Researcher: The target is phage P2 baseplate assembly protein gpV, from Bacillota, possibly just one domain of it.

Target sequence: MIDKGMVSTISADGKTATVVPAFDGSSVTFPLVVPFFLAGSLTVKMPVVYATFPDNTGVILARMDGEWNRELFGDLTIKGTATVGDIKTGSVQSYNTHTHSGVQSGESSTGTPE

The starting binder is a 94-residue helical miniprotein: SNYRNFSDEEAEEIVREFGQQAIEQAVADAEENPDEGSPEILLDIRMLASQAAALAKNYGPKVADKYIKYVKKQFKKFPKLFERFLKLLERRLQ

Predicted complex (target, then binder):
Amino acid sequence: MIDKGMVSTISADGKTATVVPAFDGSSVTFPLVVPFFLAGSLTVKMPVVYATFPDNTGVILARMDGEWNRELFGDLTIKGTATVGDIKTGSVQSYNTHTHSGVQSGESSTGTPE
Amino acid sequence: SNYRNFSDEEAEEIVREFGQQAIEQAVADAEENPDEGSPEILLDIRMLASQAAALAKNYGPKVADKYIKYVKKQFKKFPKLFERFLKLLERRLQ
């Protein structure tokens, strides 16, 4: 079953959440899985789409509030290379202007060693 | 053996685990803008009424009463919002 509702509770580790169904404001779902791409992005009252299965498991599929801030929650590890236009950090205003040695993502990890 | 027997401590823990996040959000929203006609406040009150009704259905009236008392305590500064919560809860239980 797929349905709409509002987030009711979020577990302490953020890995599950319960939902008040849009069609039954007098009930709350069992704990539903919060998938990794929604980790840290849910709040109480958040409108969501969720799915439930006959074995009493379920998952939150999406936020319905129309906002996506395009933020990654947690650390990022890239085992290959990344190609980016620019990088800004708290200590580095712009990666493209930070180093003169020609360091750029994708090709620039010291292509000419000193 | 007649009923599910939650101790007072068990009932209070169920209420806190189930309702603490939503109640804290509702109090924070009310402190920022206590306009009871605000869409944000209305959603908060509906969420609390839904949680209370679900507790009554799933855990019985003792746990629901503890939830209601907890909401009352947290909404001391906003008695009109607590009254609205009670009215909405009454409708959901009918």
């Amino acid at each position: 079953m797929i349905d709409k509702g509002m987030v009711s509770t979020i577990s302490a580790d953020g890995k599950t959440a319960t939902v008040v169904p849009a069609f039954d404001g007098s009930s709350v779902t069992f704990p539903l899985v919060v998938p990794f791409f929604l980790a840290g992005s849910l709040t109480v009252k958040m409108p969501v789409v969720y799915a439930t299965f006959p074995d009493n498991t379920g998952v939150i599929l999406a936020r319905m509030d129309g906002e996506w801030n395009r933020e990654l929650f947690g650390d990022l590890t890239i085992k290959g290379t990344a190609t980016v236009g620019d990088i800004k950090t708290g200590s580095v205003q712009s990666y493209n202007t930070h180093t003169h040695s020609g360091v750029q993502s994708g090709e620039s990890s010291t292509g000419t060693p000193e | 053996s007649n009923y599910r027997n939650f101790s007072d401590e068990e009932a209070e823990e169920i209420v806190r685990e189930f309702g603490q996040q939503a109640i804290e959000q509702a109090v924070a929203d009310a402190e920022e803008n206590p306009d009871e006609g605000s869409p944000e406040i209305l959603l908060d009150i509906r969420m609390l009424a839904s949680q209370a009704a679900a507790l009554a259905k799933n855990y019985g009236p003792k746990v629901a009463d503890k939830y209601i008392k907890y909401v009352k305590k947290q909404f001391k500064k906003f008695p009109k919002l607590f009254e609205r919560f009670l009215k909405l809860l009454e409708r959901r239980l009918q």

Where is the site?

Modeller: It spans the target's strand residues Met6 to Ile10, Val20 and Lys45, and its loop residues Ala22, Gly25 to Val28, and Val44. The starting binder has no reliable pose. The structures and binding effects here may be plausible, but all are computed and none is measured.

Researcher: Each round makes one or more swaps in the parent, the best binder so far. Does Ser50His, in helix 2, favour or disfavour binding?

Modeller: It is predicted to disfavour binding. Histidine is much bulkier than serine, but neither version settles on the target, so there are no contacts to explain the drop. The starting design remains the parent.

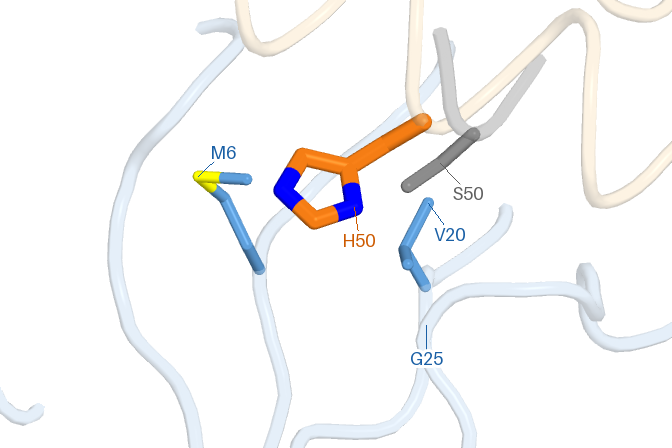
Ser50His near target Met6, Val20 and Gly25, with the old side chain in gray, the new one in orange and target residues in blue. Throughout, dashed lines are the polar contacts of just the one model drawn; only those that persist from model to model count as bonds in the text.

Researcher: How does Ala53Val, also in helix 2, affect the favourability of binding?

Modeller: It goes up in the prediction. The binder now takes a defined pose, with Val53 resting against Ser26 in a target loop. Valine's extra methyl groups probably supply packing that alanine is too short to offer. This becomes the parent.

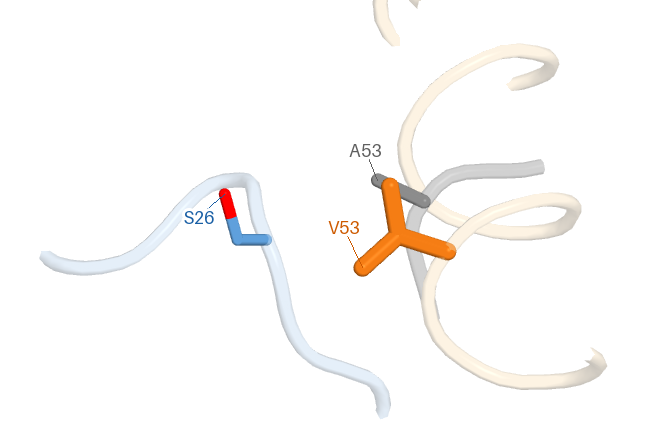
Ala53Val beside target Ser26.

Researcher: Is the Gln25Glu variant, in helix 1, a stronger binder than that parent?

Modeller: No, it is predicted to be far weaker, and we drop it. Gln25 only brushes target Lys45, and with glutamate the pose becomes uncertain. An acid near a lysine sounds attractive, but binder Asp29 and Asp44 already pair with it, so more negative charge may crowd the spot.

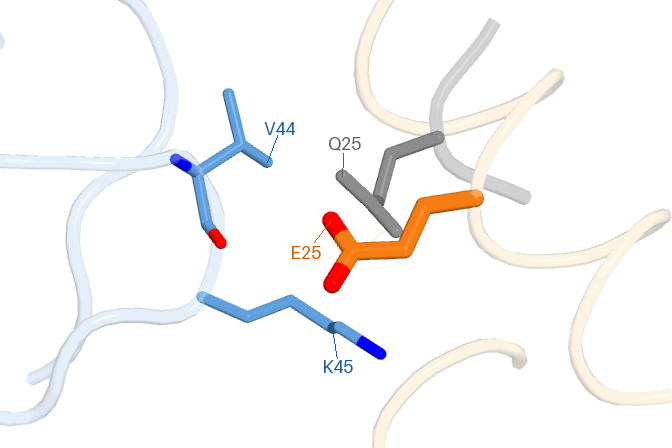
Gln25Glu near target Val44 and Lys45.

Researcher: True or false: Gln25Asp would boost affinity.

Modeller: False; predicted affinity falls steeply, and the parent stands. The light touch on target Lys45 again gives way to an unreliable pose. Acids of both lengths fare badly, which suggests that the neutral amide suits this position better.

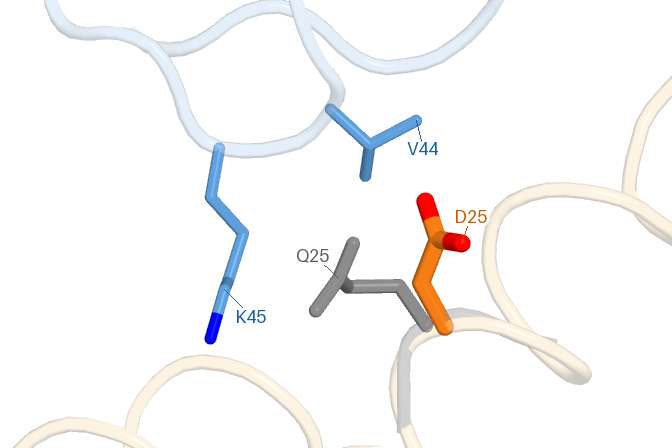
Gln25Asp laid onto the earlier design's pose, near target Val44 and Lys45.

Researcher: What do Asp29Ser in helix 1 and Arg92Tyr in helix 4 do to binding together?

Modeller: They strongly disfavour it in the model and are discarded. Asp29 forms a salt bridge with target Lys45, while Arg92 lies against target Gly25 and hydrogen bonds to its backbone. The swaps remove both charges, and no clear pose survives. Either could be responsible.

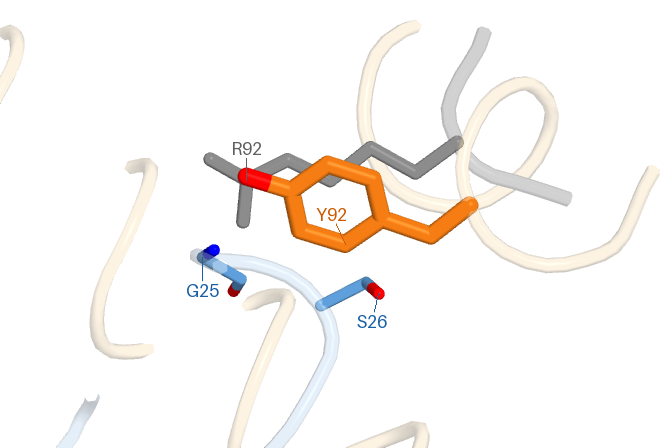
Arg92Tyr near target Gly25 and Ser26.

Researcher: How does binding respond to Phe18Met in helix 1 with Ser50Pro?

Modeller: Its computed favourability drops sharply, so we keep the parent. There, Phe18 leans on target Val28 and makes a backbone hydrogen bond to target Thr9. Ser50 contacts target Val20 and hydrogen bonds to the backbone of target Gly25. The variant has no dependable pose. Proline in mid-helix could distort helix 2, though its effect can't be separated from methionine's.

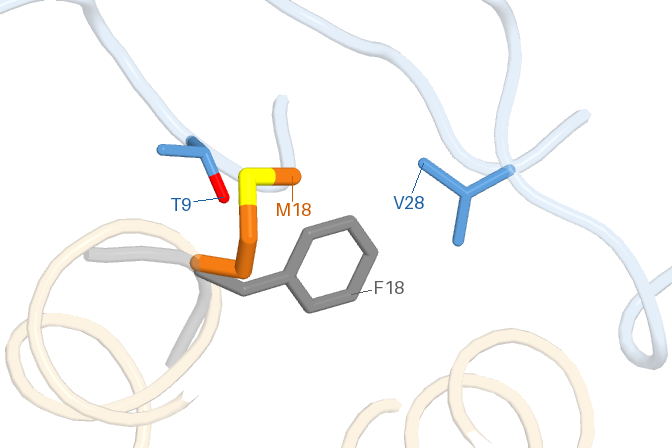
Phe18Met laid onto the earlier design's pose, near target Thr9 and Val28.

Researcher: Does Phe18Tyr with Arg92Lys make a stronger binder than the parent?

Modeller: No, a much weaker one by prediction, and it is set aside. Both swaps look conservative, yet the binder no longer docks convincingly. Tyrosine adds a hydroxyl to the ring that meets greasy target Val28, and lysine lacks the broad guanidinium group that arginine can offer the backbone of target Gly25. Either or both may matter.

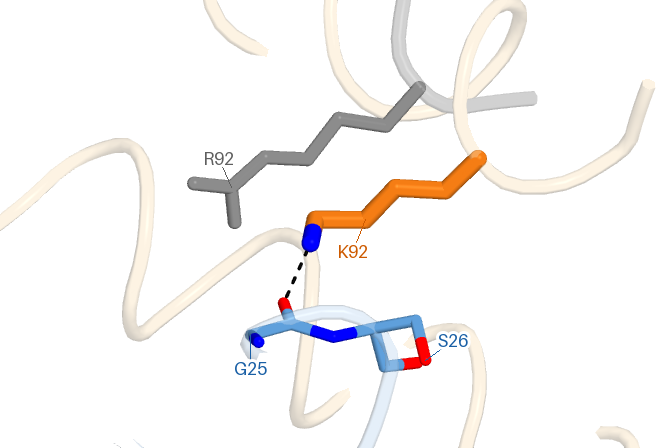
Arg92Lys near target Gly25 and Ser26.

Researcher: True or false: Asp44Tyr, in helix 2, would raise affinity.

Modeller: False; modelled affinity goes far down, and the swap is rejected. Asp44 both nestles against target Lys45 and forms a salt bridge with it. Tyrosine is large and uncharged, and leaves the pose unresolved. A compact acid seems to suit this spot.

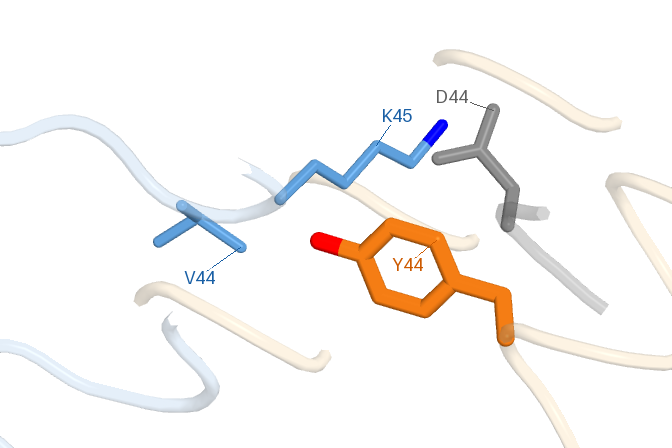
Asp44Tyr near target Val44 and Lys45.

Researcher: And does Asp44Glu favour or disfavour binding?

Modeller: It is expected to disfavour it heavily, leaving the parent unchanged. Glutamate keeps the charge, but there is no longer a trustworthy pose in which to pair with target Lys45. With one extra methylene as the only difference, I infer that the carboxylate's placement matters as well as its charge.

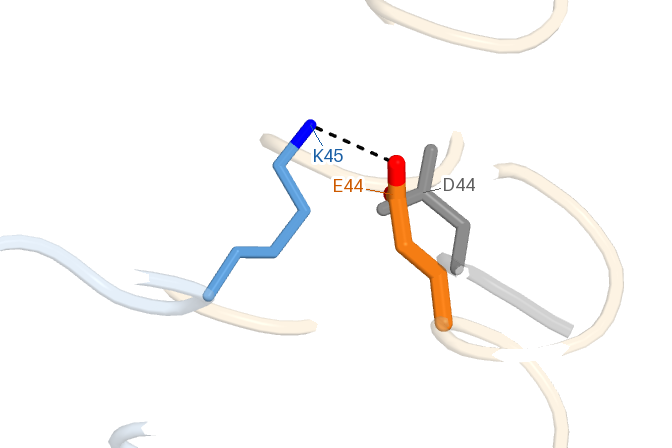
Asp44Glu beside target Lys45.

Researcher: How is favourability affected by Ala54Val with Lys57Gln, both in helix 2?

Modeller: It is predicted to plunge, so neither carries forward. Ala54 sits against target Val28, and Lys57 hydrogen bonds to the backbone of target Ser26. The variant finds no firm pose. Branched valine may be too big for that gap, or shorter, neutral glutamine may serve the loop poorly.

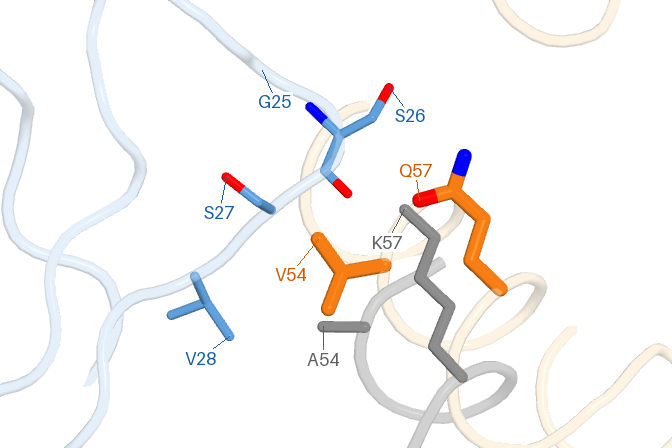
Ala54Val and Lys57Gln along the target loop of Gly25, Ser26, Ser27 and Val28.

Researcher: Is a variant with Glu17Asp and Asp29Val, both in helix 1, stronger than the parent?

Modeller: No, it is modelled as far weaker, and we leave it. Glu17 only grazes target Thr9, whereas Asp29 has the salt bridge to target Lys45, which valine cannot make. The pose is again in doubt. I suspect the loss of Asp29, but this pair doesn't isolate it.

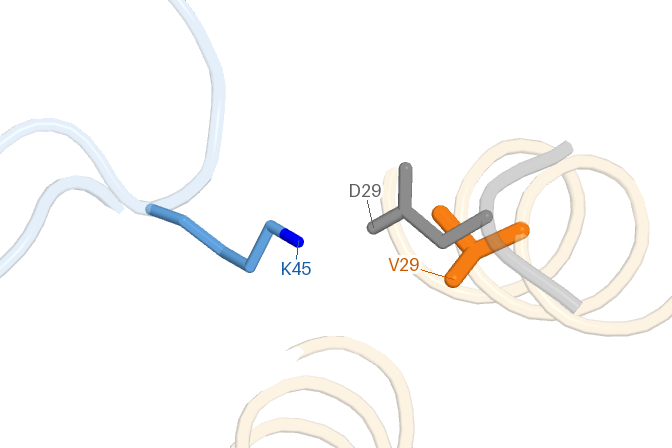
Asp29Val beside target Lys45.

Researcher: True or false: Ser50Ala would boost affinity.

Modeller: True, predicted affinity goes up, and this is the new parent. Alanine keeps serine's packing on target Val20 but gives up the hydrogen bond to target Gly25, and binder Met47 loses touch with Val20. Those losses don't explain a gain. Perhaps a small, nonpolar, helix-favouring residue fits best, which would agree with the histidine and proline results.

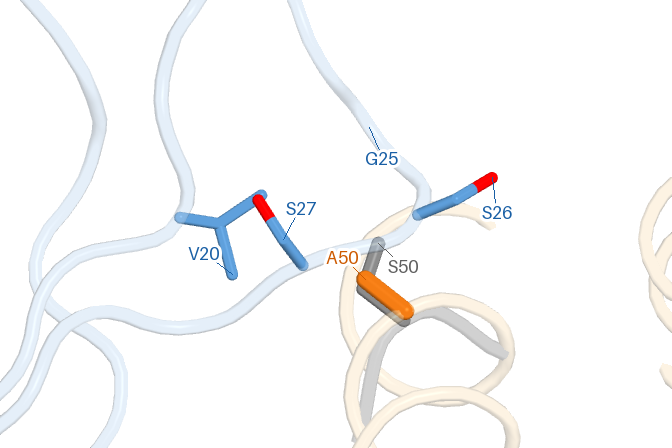
Ser50Ala near target Val20, Gly25, Ser26 and Ser27.

Researcher: Comment on what Asp29Glu does to binding.

Modeller: It greatly disfavours binding in the prediction, so Asp29 stays. Glutamate still makes the salt bridge to target Lys45, and the contacts therefore don't account for the drop. The longer side chain might pay more in strain or lost flexibility to reach the same partner.

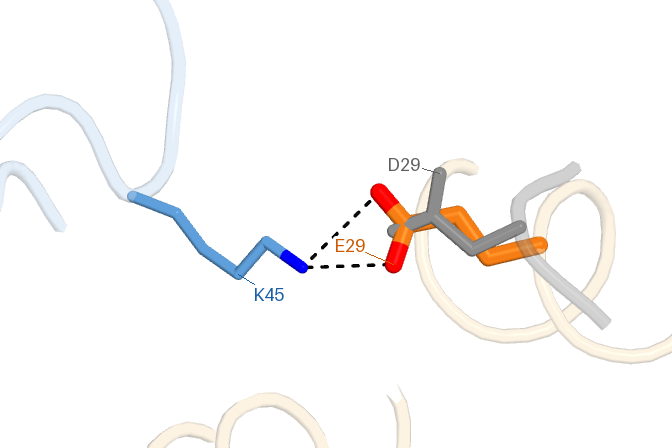
Asp29Glu beside target Lys45.

Researcher: What happens to favourability with Phe18Val and Ala54Ser?

Modeller: The computed favourability rises, and both swaps enter the parent. Val18 keeps the backbone hydrogen bond to target Thr9 but loses the ring's contact with target Val28. Ser54 just skims target Ser27 and Val28, where alanine packed on Val28.

Elsewhere, binder Leu43 now meets target Met6, Ala50 meets target Ser27, and Gln51 hydrogen bonds to target Thr9, while Arg92 stops packing on target Gly25. Removing the ring may let helix 2 settle differently, but neither swap can be credited alone.

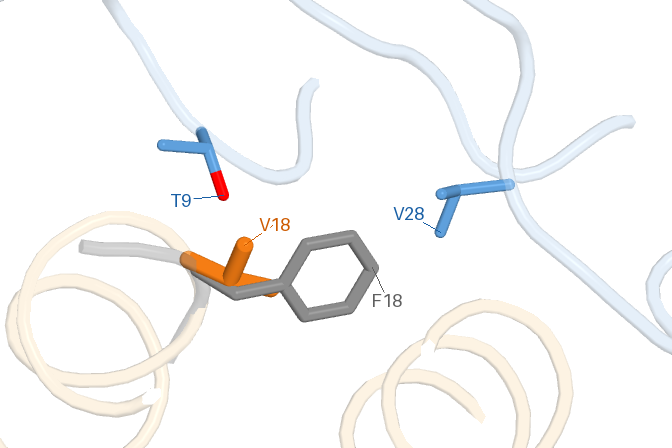
Phe18Val near target Thr9 and Val28.

Researcher: Does Gln25Glu with Glu40Tyr, in helix 2, bind more strongly than this parent?

Modeller: No, far more weakly by prediction, and both are dropped. In the parent, Gln25 lightly touches target Val44 and Lys45, and Glu40 has a backbone hydrogen bond with that lysine. The variant can't be placed with confidence. Gln25Glu was already damaging alone, so this says little about tyrosine at 40.

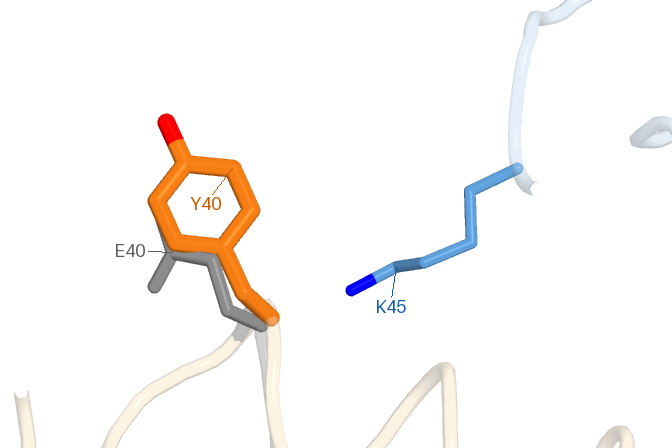
Glu40Tyr laid onto the earlier design's pose, near target Lys45.

Researcher: True or false: Ala22Pro with Glu31Leu, both in helix 1, would improve affinity.

Modeller: True, expected affinity goes up, and the pair joins the parent. Ala22 hardly reaches target Ser8 and Val44, whereas proline's ring sits against Ser8. Position 31 makes no lasting target contact as either residue.

Binder Gln21 gains packing on target Thr9, and Gln51 and Ser54 gain it on target Val28. Gln51 loses its hydrogen bonds to target Ser8 and Thr9, and Ala50 leaves target Ser27. Closer packing may outweigh the lost bonds. Proline is the more direct candidate, though leucine could act through the fold.

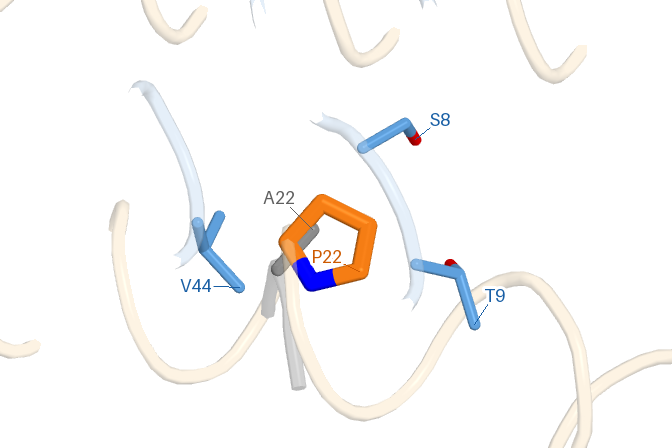
Ala22Pro near target Ser8, Thr9 and Val44.

Researcher: Do Ala56Leu in helix 2 and Phe75Lys in helix 3 favour or disfavour binding?

Modeller: They are predicted to disfavour it and are not kept. Neither position holds a steady contact with the target before or after, so the interface offers no explanation. Enlarging an alanine and trading an aromatic ring for a charge could disturb the binder's own packing.

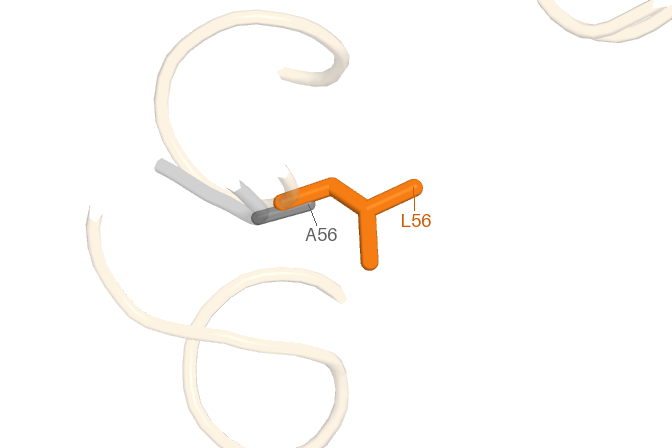
Ala56Leu, with no target residue close enough to be drawn.

Researcher: Which design comes out best overall?

Modeller: The one carrying Phe18Val, Ala22Pro, Glu31Leu, Ser50Ala, Ala53Val and Ala54Ser. Its predicted binding is far better than the start's, and its interface is modelled with confidence.

Final sequence: SNYRNFSDEEAEEIVREVGQQPIEQAVADALENPDEGSPEILLDIRMLAAQAVSLAKNYGPKVADKYIKYVKKQFKKFPKLFERFLKLLERRLQ

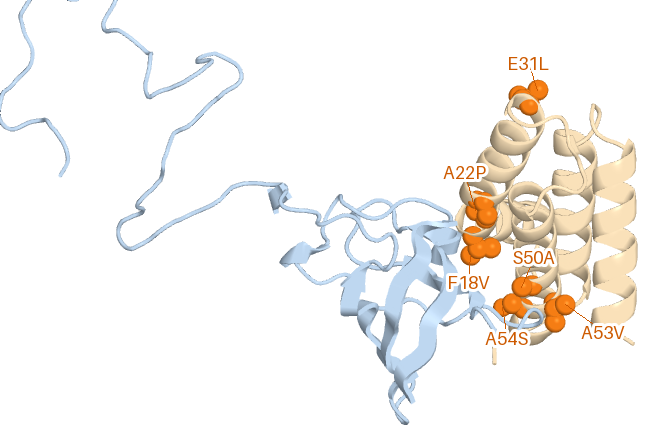
The whole final complex, with the target pale blue, the binder pale orange and the side chains that differ from the start as orange spheres.

Researcher: So what does this target want from a binder?

Modeller: Around target Lys45, the predictions favour short acids at binder positions 29 and 44 for salt bridges, and neutral glutamine at 25. Binder Glu40 adds a backbone hydrogen bond there, and Leu43 and Met47 lay nonpolar side chains against both that lysine and target Met6.

Along target Ser8 to Ile10, the favoured design uses Val18 for a backbone hydrogen bond, Pro22 for packing and Gln21 for both. Facing target Val20 and the Gly25 to Val28 loop, it has compact side chains, Ala50, Val53 and Ser54, with Gln51 on target Val28 and Arg92 bonded to the backbone of target Gly25. Support for Val18, Pro22 and Ser54 comes only from paired swaps.

The predictions argue against lengthening either aspartate or removing its charge, putting an acid at 25, or placing histidine at 50. Paired swaps also counsel caution over proline at 50, valine at 54, and replacing Lys57 or Arg92. Overall they favour close packing by modest side chains, with short acids placed precisely beside the target's lysine.